# Shaping an antibody against a Desulfacinum YlxR domain protein

A tryptophan near the end of a short helix is the most distinctive residue of this site on a YlxR domain-containing protein from Desulfacinum. Around it lie a second helix and loops bearing prolines, arginines and aspartates. The binder is an antibody Fv, made of heavy and light variable domains.

Target sequence: MGRTHHIPHRTCLVCRSRQPKATLLRLALDERGRVVPDPRQVHPGRGAYVCRDCLGGLAFDRRIQRAFRGRATSLSPLLQRWIGDRDETPPDGGFQEDTQP

Starting design: VH: QVQLVQSGAEVKKPGSSVKVSCKASGGSFSLKTTSWVRQAPGQGLEWMGGILAKAGITNYAQKFQGRVTITADESTSTAYMELSSLRSEDTAVYYCARMEYSVSPETGLFSAFLAIWGQGTTVTVSS VL: QSALTQPASVSASPGQSITISCTGTSSNIGRYDSVSWYQQHPGKAPKLLIFDVSKRPSGVSHRFSGSKSGNTASLTISGLQAEDEADYYCSSLVRIDRLVFGTGTKVTVL

Predicted starting complex, target first:
Amino acid sequence: MGRTHHIPHRTCLVCRSRQPKATLLRLALDERGRVVPDPRQVHPGRGAYVCRDCLGGLAFDRRIQRAFRGRATSLSPLLQRWIGDRDETPPDGGFQEDTQP
Amino acid sequence: QVQLVQSGAEVKKPGSSVKVSCKASGGSFSLKTTSWVRQAPGQGLEWMGGILAKAGITNYAQKFQGRVTITADESTSTAYMELSSLRSEDTAVYYCARMEYSVSPETGLFSAFLAIWGQGTTVTVSS
Amino acid sequence: QSALTQPASVSASPGQSITISCTGTSSNIGRYDSVSWYQQHPGKAPKLLIFDVSKRPSGVSHRFSGSKSGNTASLTISGLQAEDEADYYCSSLVRIDRLVFGTGTKVTVL
Repeated sequence: MGRTHHIPHRTCLVCRSRQPKATLLRLALDERGRVVPDPRQVHPGRGAYVCRDCLGGLAFDRRIQRAFRGRATSLSPLLQRWIGDRDETPPDGGFQEDTQP
Repeated sequence: QVQLVQSGAEVKKPGSSVKVSCKASGGSFSLKTTSWVRQAPGQGLEWMGGILAKAGITNYAQKFQGRVTITADESTSTAYMELSSLRSEDTAVYYCARMEYSVSPETGLFSAFLAIWGQGTTVTVSS
Repeated sequence: QSALTQPASVSASPGQSITISCTGTSSNIGRYDSVSWYQQHPGKAPKLLIFDVSKRPSGVSHRFSGSKSGNTASLTISGLQAEDEADYYCSSLVRIDRLVFGTGTKVTVL
């Protein structure tokens, strides 16, 4: 029987499900402490993980700060472009458009 | 292979509600986003919203905000779309579809697409 | 909210090539590499034809190719065949969890 069937798992910081690492998007910090996407999972240092489906629920908040031991300073511009911004929100103001995870 | 099987055709009166089901087989229902898309007769495709069952995350197109409710039952791998206060212009075929996400290897930019579609559910709203 | 703009119809003879445009904005096609194309025959559900701008799912003919430049994506169908007569829709992300479709293009094989 083969002995190489260990598949590393990580927890999504949004939905908290435990999934094979290869199925998750890795987040890492650049030199300035900005959270960057690391889709090849090759960036040095500490990583945090999120389902691709959950990326819309990501924000610069306590989950991110906890994952990076307080070293994260912001979401990188690339990651913000993936998530989108409030400028796409309808202009009618008081409408409760969720930022949607 | 993943398949999405939808509930049968519905005929409804104006002012009522309809609830369409979408049962997934052969896949990881709870960890994937199910989207709903409609198509009025002779018209194009219109995205309505979606749900990621595991996280309980929903998103709705603004046009349907307040009238659409999308839910999921993880134990039966079934998503539901309920549209209330029906009008004649809600006559359409309603599709569920499995959304997939990827990252472009050339640009590193994020992508999503509707990989697998249900067969459609015709909803007719008439008086 | 805003649909992506496609020509209403395109026609050509068998064996010819056609190109269908899909024009969006810097908030959708220009923001993401998320262009996908769907083929829909009458009475049938849409079928994924192209994803990630230019990739084909398994089982889709190499006669279909996709590209984009700036805010405009293109689907090219080479060697047009009778069964290619269908409606074609583009789509893009506008947010990570929200899609928009194009207005649709009817392809007629003469």

Every structure and every verdict on binding here comes from computation, not experiment. Antibody residues carry the prefix H: or L: for the heavy or light chain, and unprefixed residues belong to the target. Numbering runs sequentially along each chain rather than following an antibody scheme. Each trial modifies the best design so far and is compared with it.

## The tryptophan and its flanks

In the starting model, CDR-H3, CDR-L1 and CDR-L3 converge on the tryptophan, W82, while CDR-H1 and CDR-H2 lie near D53 and C15. Trial 1 makes the edit H:F110→W in CDR-H3, where the phenylalanine rests against R52, L55 and W82. The edit is predicted to weaken binding and is dropped. The variant cannot be placed reliably on the target, so its contacts are unknown, but the larger indole may not fit between the two helices.

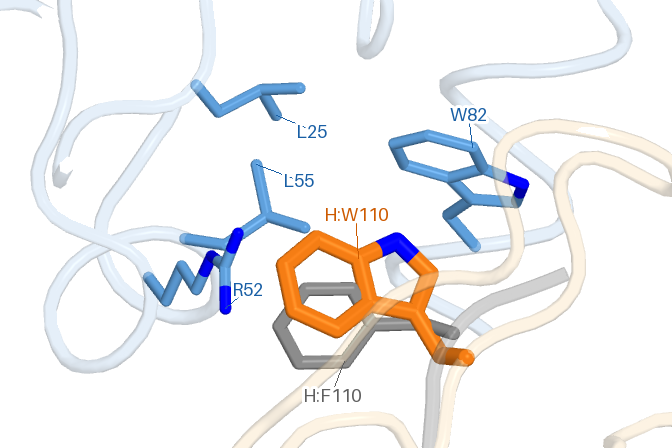
H:F110→W near L25, R52, L55 and W82, with the old side chain in gray, the new one in orange and target residues in blue. In every panel, a dashed line is a polar contact in that particular model; the discussion ignores those that don't recur across predictions.

Trial 2 tests H:A55→F in CDR-H2, replacing a methyl group that touches C15. The complex is predicted to be destabilized, and alanine stays. Again the model settles on no dependable arrangement. A spot that accommodates a methyl group may simply lack room for a ring.

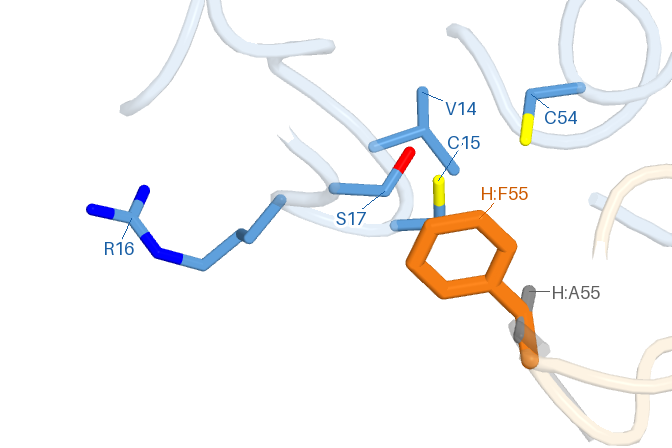
H:A55→F, laid onto the earlier design's pose, beside V14, C15, R16, S17 and C54.

In trial 3, H:G108→M adds a side chain to a CDR-H3 residue whose only contact is a backbone hydrogen bond to W82. This is predicted to strengthen binding greatly, and the edit is carried forward. Methionine keeps the hydrogen bond and lies against P37, P39 and L78, while H:P105 gains contact with R40. The flexible, nonpolar chain probably covers a hydrophobic patch that glycine leaves bare.

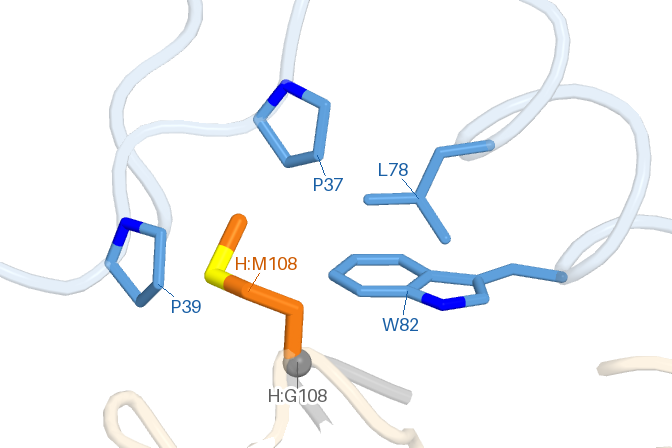
H:G108→M among P37, P39, L78 and W82.

Trial 4 turns to CDR-L3 with L:R95→G. The arginine lies along D85 and R86 and hydrogen-bonds to the backbone of D85. A large destabilization of the complex is predicted, so arginine remains. No trustworthy placement emerges for the variant. Glycine both removes the side chain and frees the backbone, and either could loosen the hold on this target loop.

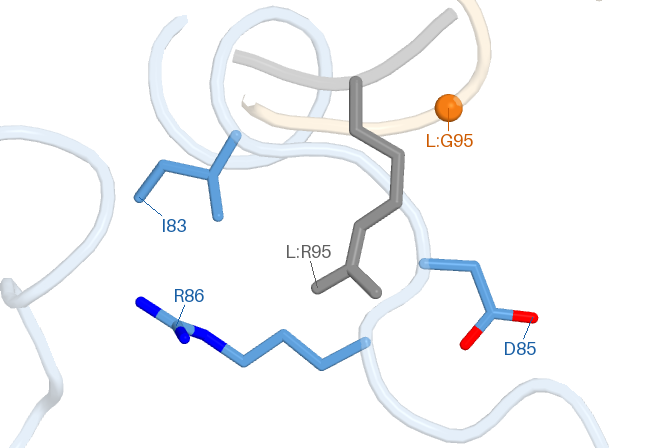
L:R95→G, laid onto the earlier design's pose, near I83, D85 and R86.

## The D53 region and CDR-L3

Trial 5 introduces H:L52→N in CDR-H2, where leucine sits against D53 and C54. The change is predicted to stabilize the complex and joins the best design so far. Asparagine hydrogen-bonds to the backbone of D53, and the antibody shifts: L:I96 picks up G56, while H:L31 leaves Q19 and H:A55 leaves C15. A polar amide plausibly suits the exposed backbone near the start of a helix better than a hydrocarbon does, although the shift may also contribute.

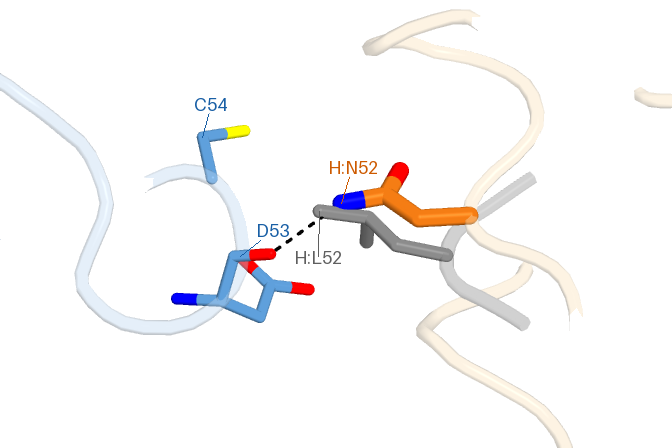
H:L52→N beside D53 and C54.

The edit in trial 6, L:R98→P, alters a CDR-L3 residue with no consistent target contact. Binding is predicted to weaken sharply, and the edit is discarded. The variant has no reliable docking, and no lost contact accounts for the result. Proline restricts the backbone and lacks an amide hydrogen, so it may distort the loop that presents L:R95 and L:I96.

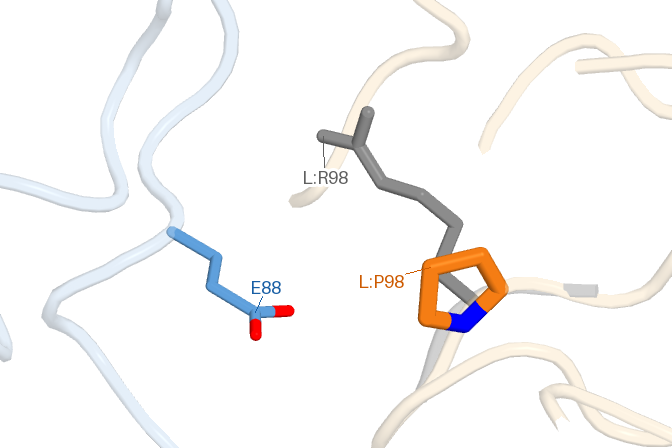
L:R98→P, with target residue E88.

Trial 7 makes H:K32→H in CDR-H1, at a lysine that only grazes D53. The swap is predicted to destabilize the complex severely, so lysine is retained. Histidine grazes D53 too, and the antibody moves on the target. These contacts do not explain so large an effect; the loss of positive charge near the aspartate is one possibility.

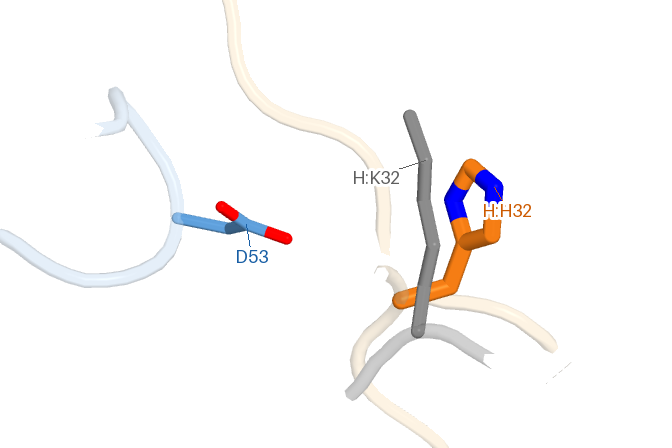
H:K32→H near D53.

In trial 8, L:V94→I lengthens a CDR-L3 side chain that has no lasting contact with the target. Predicted binding is essentially unchanged, and the design keeps valine. Isoleucine also stays clear of the target, so this conservative edit seems to have little to act on.

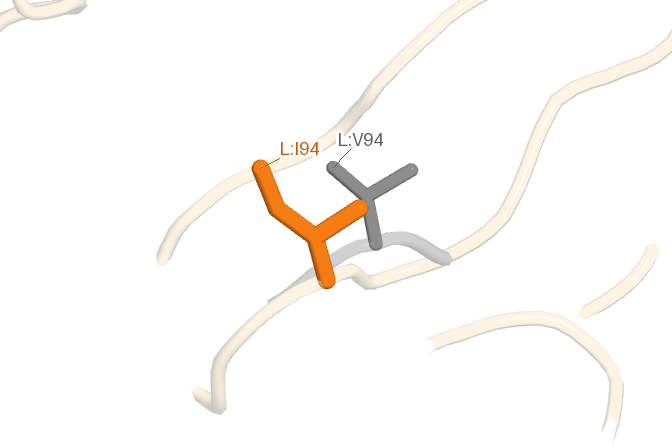
L:V94→I, with no target residue close enough to be drawn.

## The heavy-chain contacts

Trial 9 tests H:P105→Y in CDR-H3, where proline leans on P39 and R40. It is predicted to weaken binding and is not adopted. Tyrosine touches the same residues, but the antibody sits differently. The larger ring finds no new partner, and the loop probably loses some of the rigidity that proline supplies.

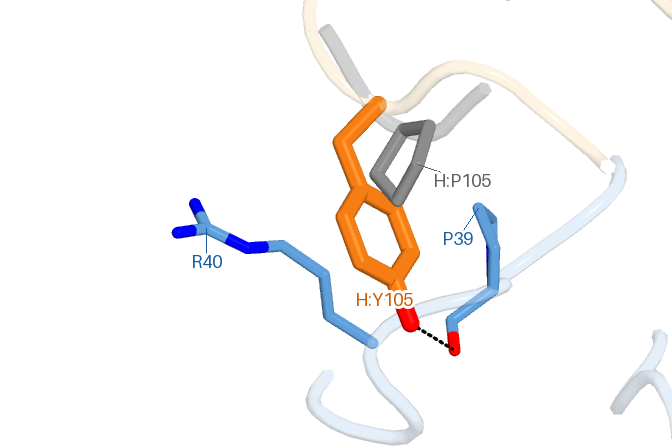
H:P105→Y against P39 and R40.

Trial 10, H:Y101→M, replaces a CDR-H3 ring that lies against R52 and D53. The prediction is a destabilized complex, so tyrosine stays. Methionine reaches the same residues, yet the antibody shifts. H:I57 meets G57, while hydrogen bonds from H:T33 to D53 and from the L:R31 backbone to R81 disappear. The flat, rigid ring may help to set an orientation on which both chains depend.

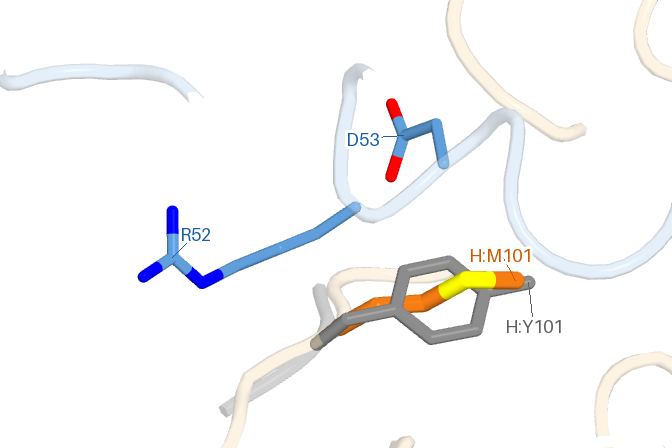
H:Y101→M beside R52 and D53.

Trial 11 makes H:M108→D, exchanging the methionine that covers P37, P39 and L78 and bonds through its backbone to W82. Aspartate is predicted to weaken binding, and methionine is kept. The backbone bond survives, but the nonpolar packing is gone; as the antibody moves, H:P105 also loses P39 and L:I96 loses G56. Glycine and aspartate both make the bond, which suggests that methionine's advantage lies in its hydrophobic side chain.

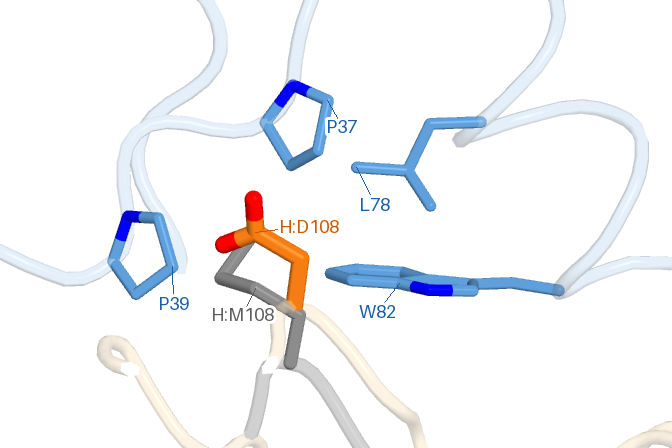
H:M108→D among P37, P39, L78 and W82.

Trial 12 combines H:T33→S and L:S26→N. The threonine, in CDR-H1, hydrogen-bonds to D53, whereas the serine, in CDR-L1, has no regular target contact. Together the edits are predicted to destabilize the complex, and neither is kept. H:S33 forms additional hydrogen bonds with D53, L:N26 stays off the target, and a shift brings H:I57 against G57. The contacts do not explain the decline, and neither edit can be blamed alone. Extra hydrogen bonds evidently do not guarantee a better prediction.

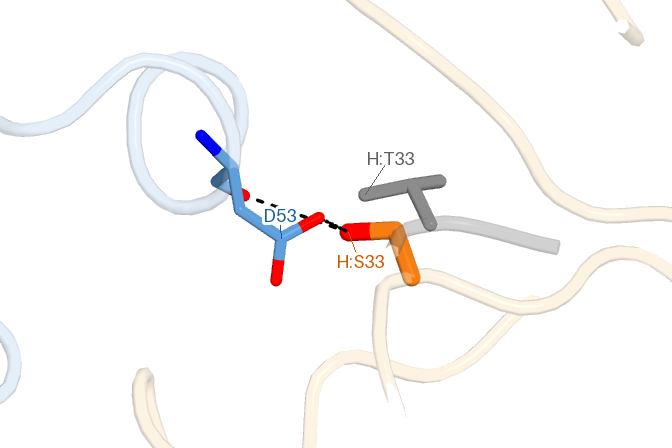
H:T33→S beside D53.

## The W82 helix and nearby loops

Trial 13 pairs H:F110→I with L:I96→V. The phenylalanine now touches L55 and W82, and the CDR-L3 isoleucine touches L55, G56, W82 and I83. The pair is predicted to strengthen binding, and both edits are carried forward. H:I110 keeps both partners, while L:V96 rests on G56 and I83 and forms backbone-to-backbone hydrogen bonds with W82 and I83. H:L109 gains R81 and L:Y32 bonds to the R81 backbone, though H:Y101 loses D53 and H:P105 loses P39.

Smaller side chains may let the backbones approach more closely. That reading fits the result with tryptophan in trial 1, but the credit cannot be divided between these two edits.

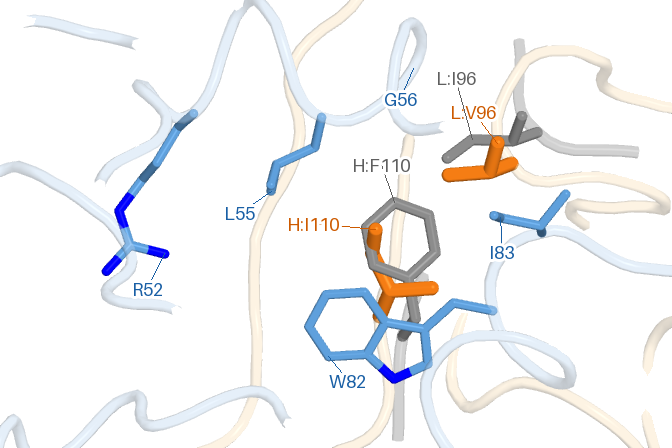
L:I96→V and H:F110→I among R52, L55, G56, W82 and I83.

Trial 14 tests L:R95→M, at the arginine that hydrogen-bonds to the D85 backbone. The predicted stability of the complex hardly moves, and arginine stays. Methionine gives up the bond but lies against R86, and L:V96 gains contact with W82. Set beside the glycine variant, made in an earlier design, this suggests that a substantial side chain matters more here than a positive charge.

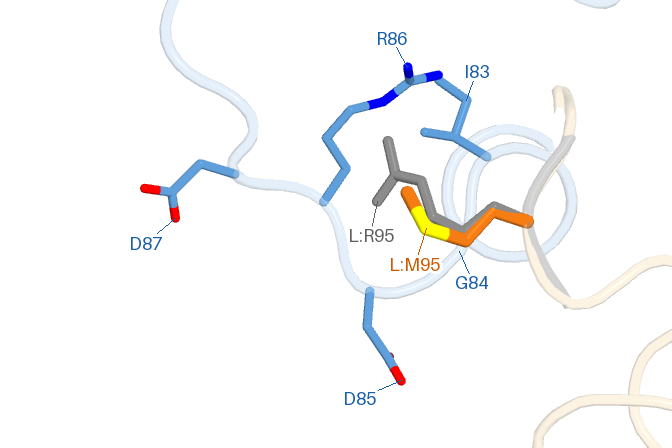
L:R95→M along I83, G84, D85, R86 and D87.

In trial 15, H:L109→Q replaces a CDR-H3 leucine that leans against R81. The edit is predicted to stabilize the complex and is retained. Glutamine itself only brushes W82. Elsewhere in the loop, H:Y101 regains D53, H:V103 reaches R52 and H:P105 regains P39, while H:K32 and H:T33 lose some contacts with D53. The benefit is probably indirect: a polar residue that is comfortable in water may let CDR-H3 settle better.

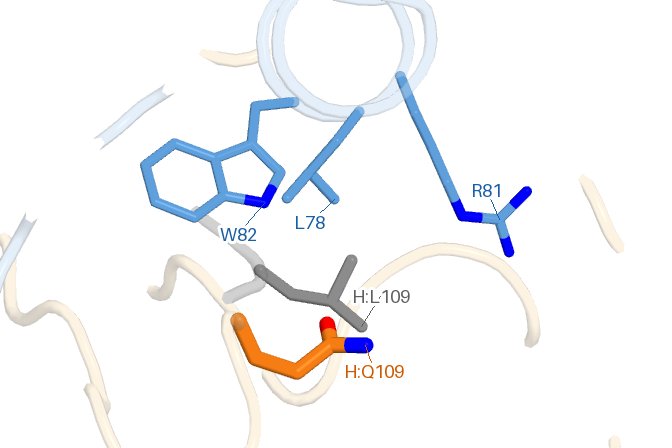
H:L109→Q near L78, R81 and W82.

Trial 16 makes L:R31→G in CDR-L1. This arginine forms a salt bridge with D85 and lies against R81, despite their like charges. Its removal is predicted to weaken binding, so it stays. Glycine scarcely reaches R81, and the antibody shifts, breaking hydrogen bonds from H:M108 and L:Y32 to W82 and from L:G30 to R81. H:T33 and H:N52 gain bonds to D53, and L:R95 meets I83, but these apparently do not compensate. The arginine probably holds CDR-L1 in register with the end of the helix.

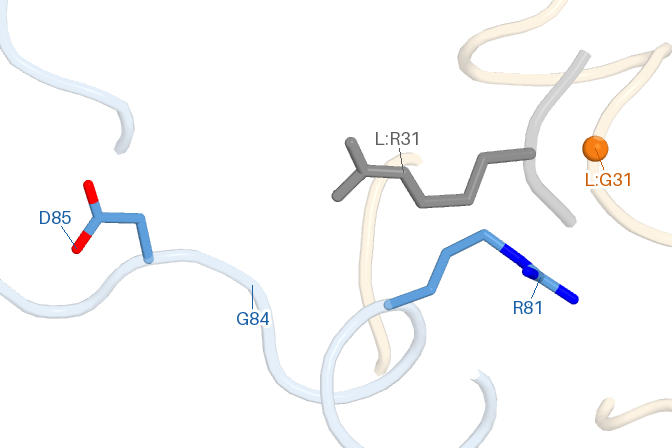
L:R31→G near R81, G84 and D85.

Trial 17, H:E106→Y, replaces a CDR-H3 glutamate that forms a salt bridge with R40. Binding is predicted to be much as before, and glutamate remains. Tyrosine makes only glancing contact with R40. The salt bridge may contribute little, as is common for charge pairs exposed to water.

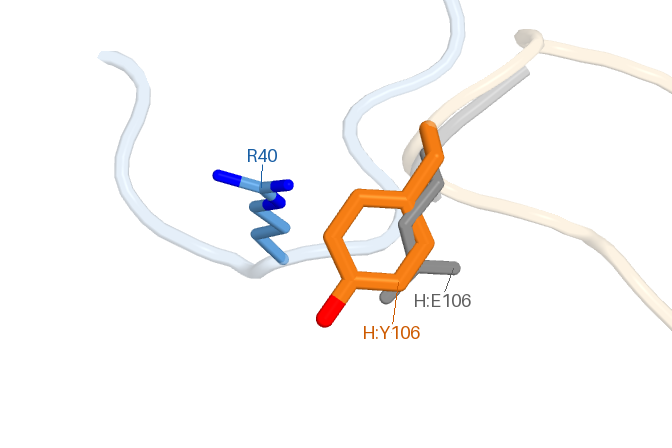
H:E106→Y beside R40.

## The whole interface

The best design overall comes from trial 15 and carries H:L52→N, H:G108→M, H:L109→Q, H:F110→I and L:I96→V. It is predicted to bind far more strongly than the starting design, and its interface is modelled with confidence.

Final design: VH: QVQLVQSGAEVKKPGSSVKVSCKASGGSFSLKTTSWVRQAPGQGLEWMGGINAKAGITNYAQKFQGRVTITADESTSTAYMELSSLRSEDTAVYYCARMEYSVSPETMQISAFLAIWGQGTTVTVSS VL: QSALTQPASVSASPGQSITISCTGTSSNIGRYDSVSWYQQHPGKAPKLLIFDVSKRPSGVSHRFSGSKSGNTASLTISGLQAEDEADYYCSSLVRVDRLVFGTGTKVTVL

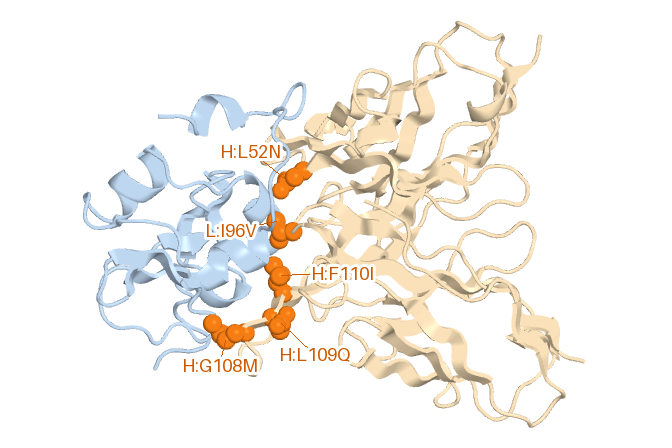
The whole final complex, with the target in pale blue, the binder in pale orange and side chains that differ from the start as orange spheres.

The predictions favor a binder that surrounds W82 with nonpolar contacts and hydrogen-bonds to the backbone from R81 to I83. The clearest preference is for a long hydrophobic side chain at H:108, covering P37, P39 and L78. Compact aliphatic residues at H:110 and L:96 are favored as a pair, with a polar residue at H:109. Toward D53, the predictions favor asparagine at H:52, tyrosine at H:101 and lysine at H:32, while proline at H:105 suits P39 and R40. Toward D85 and R86, they favor arginine at L:31 and a long side chain, charged or not, at L:95. The charge at H:106 appears dispensable.

The changes to avoid, on these predictions, are larger rings at H:55, H:105 or H:110, aspartate on the hydrophobic patch at H:108, glycine at L:31 or L:95, and proline at L:98, where even a residue off the interface appears to matter.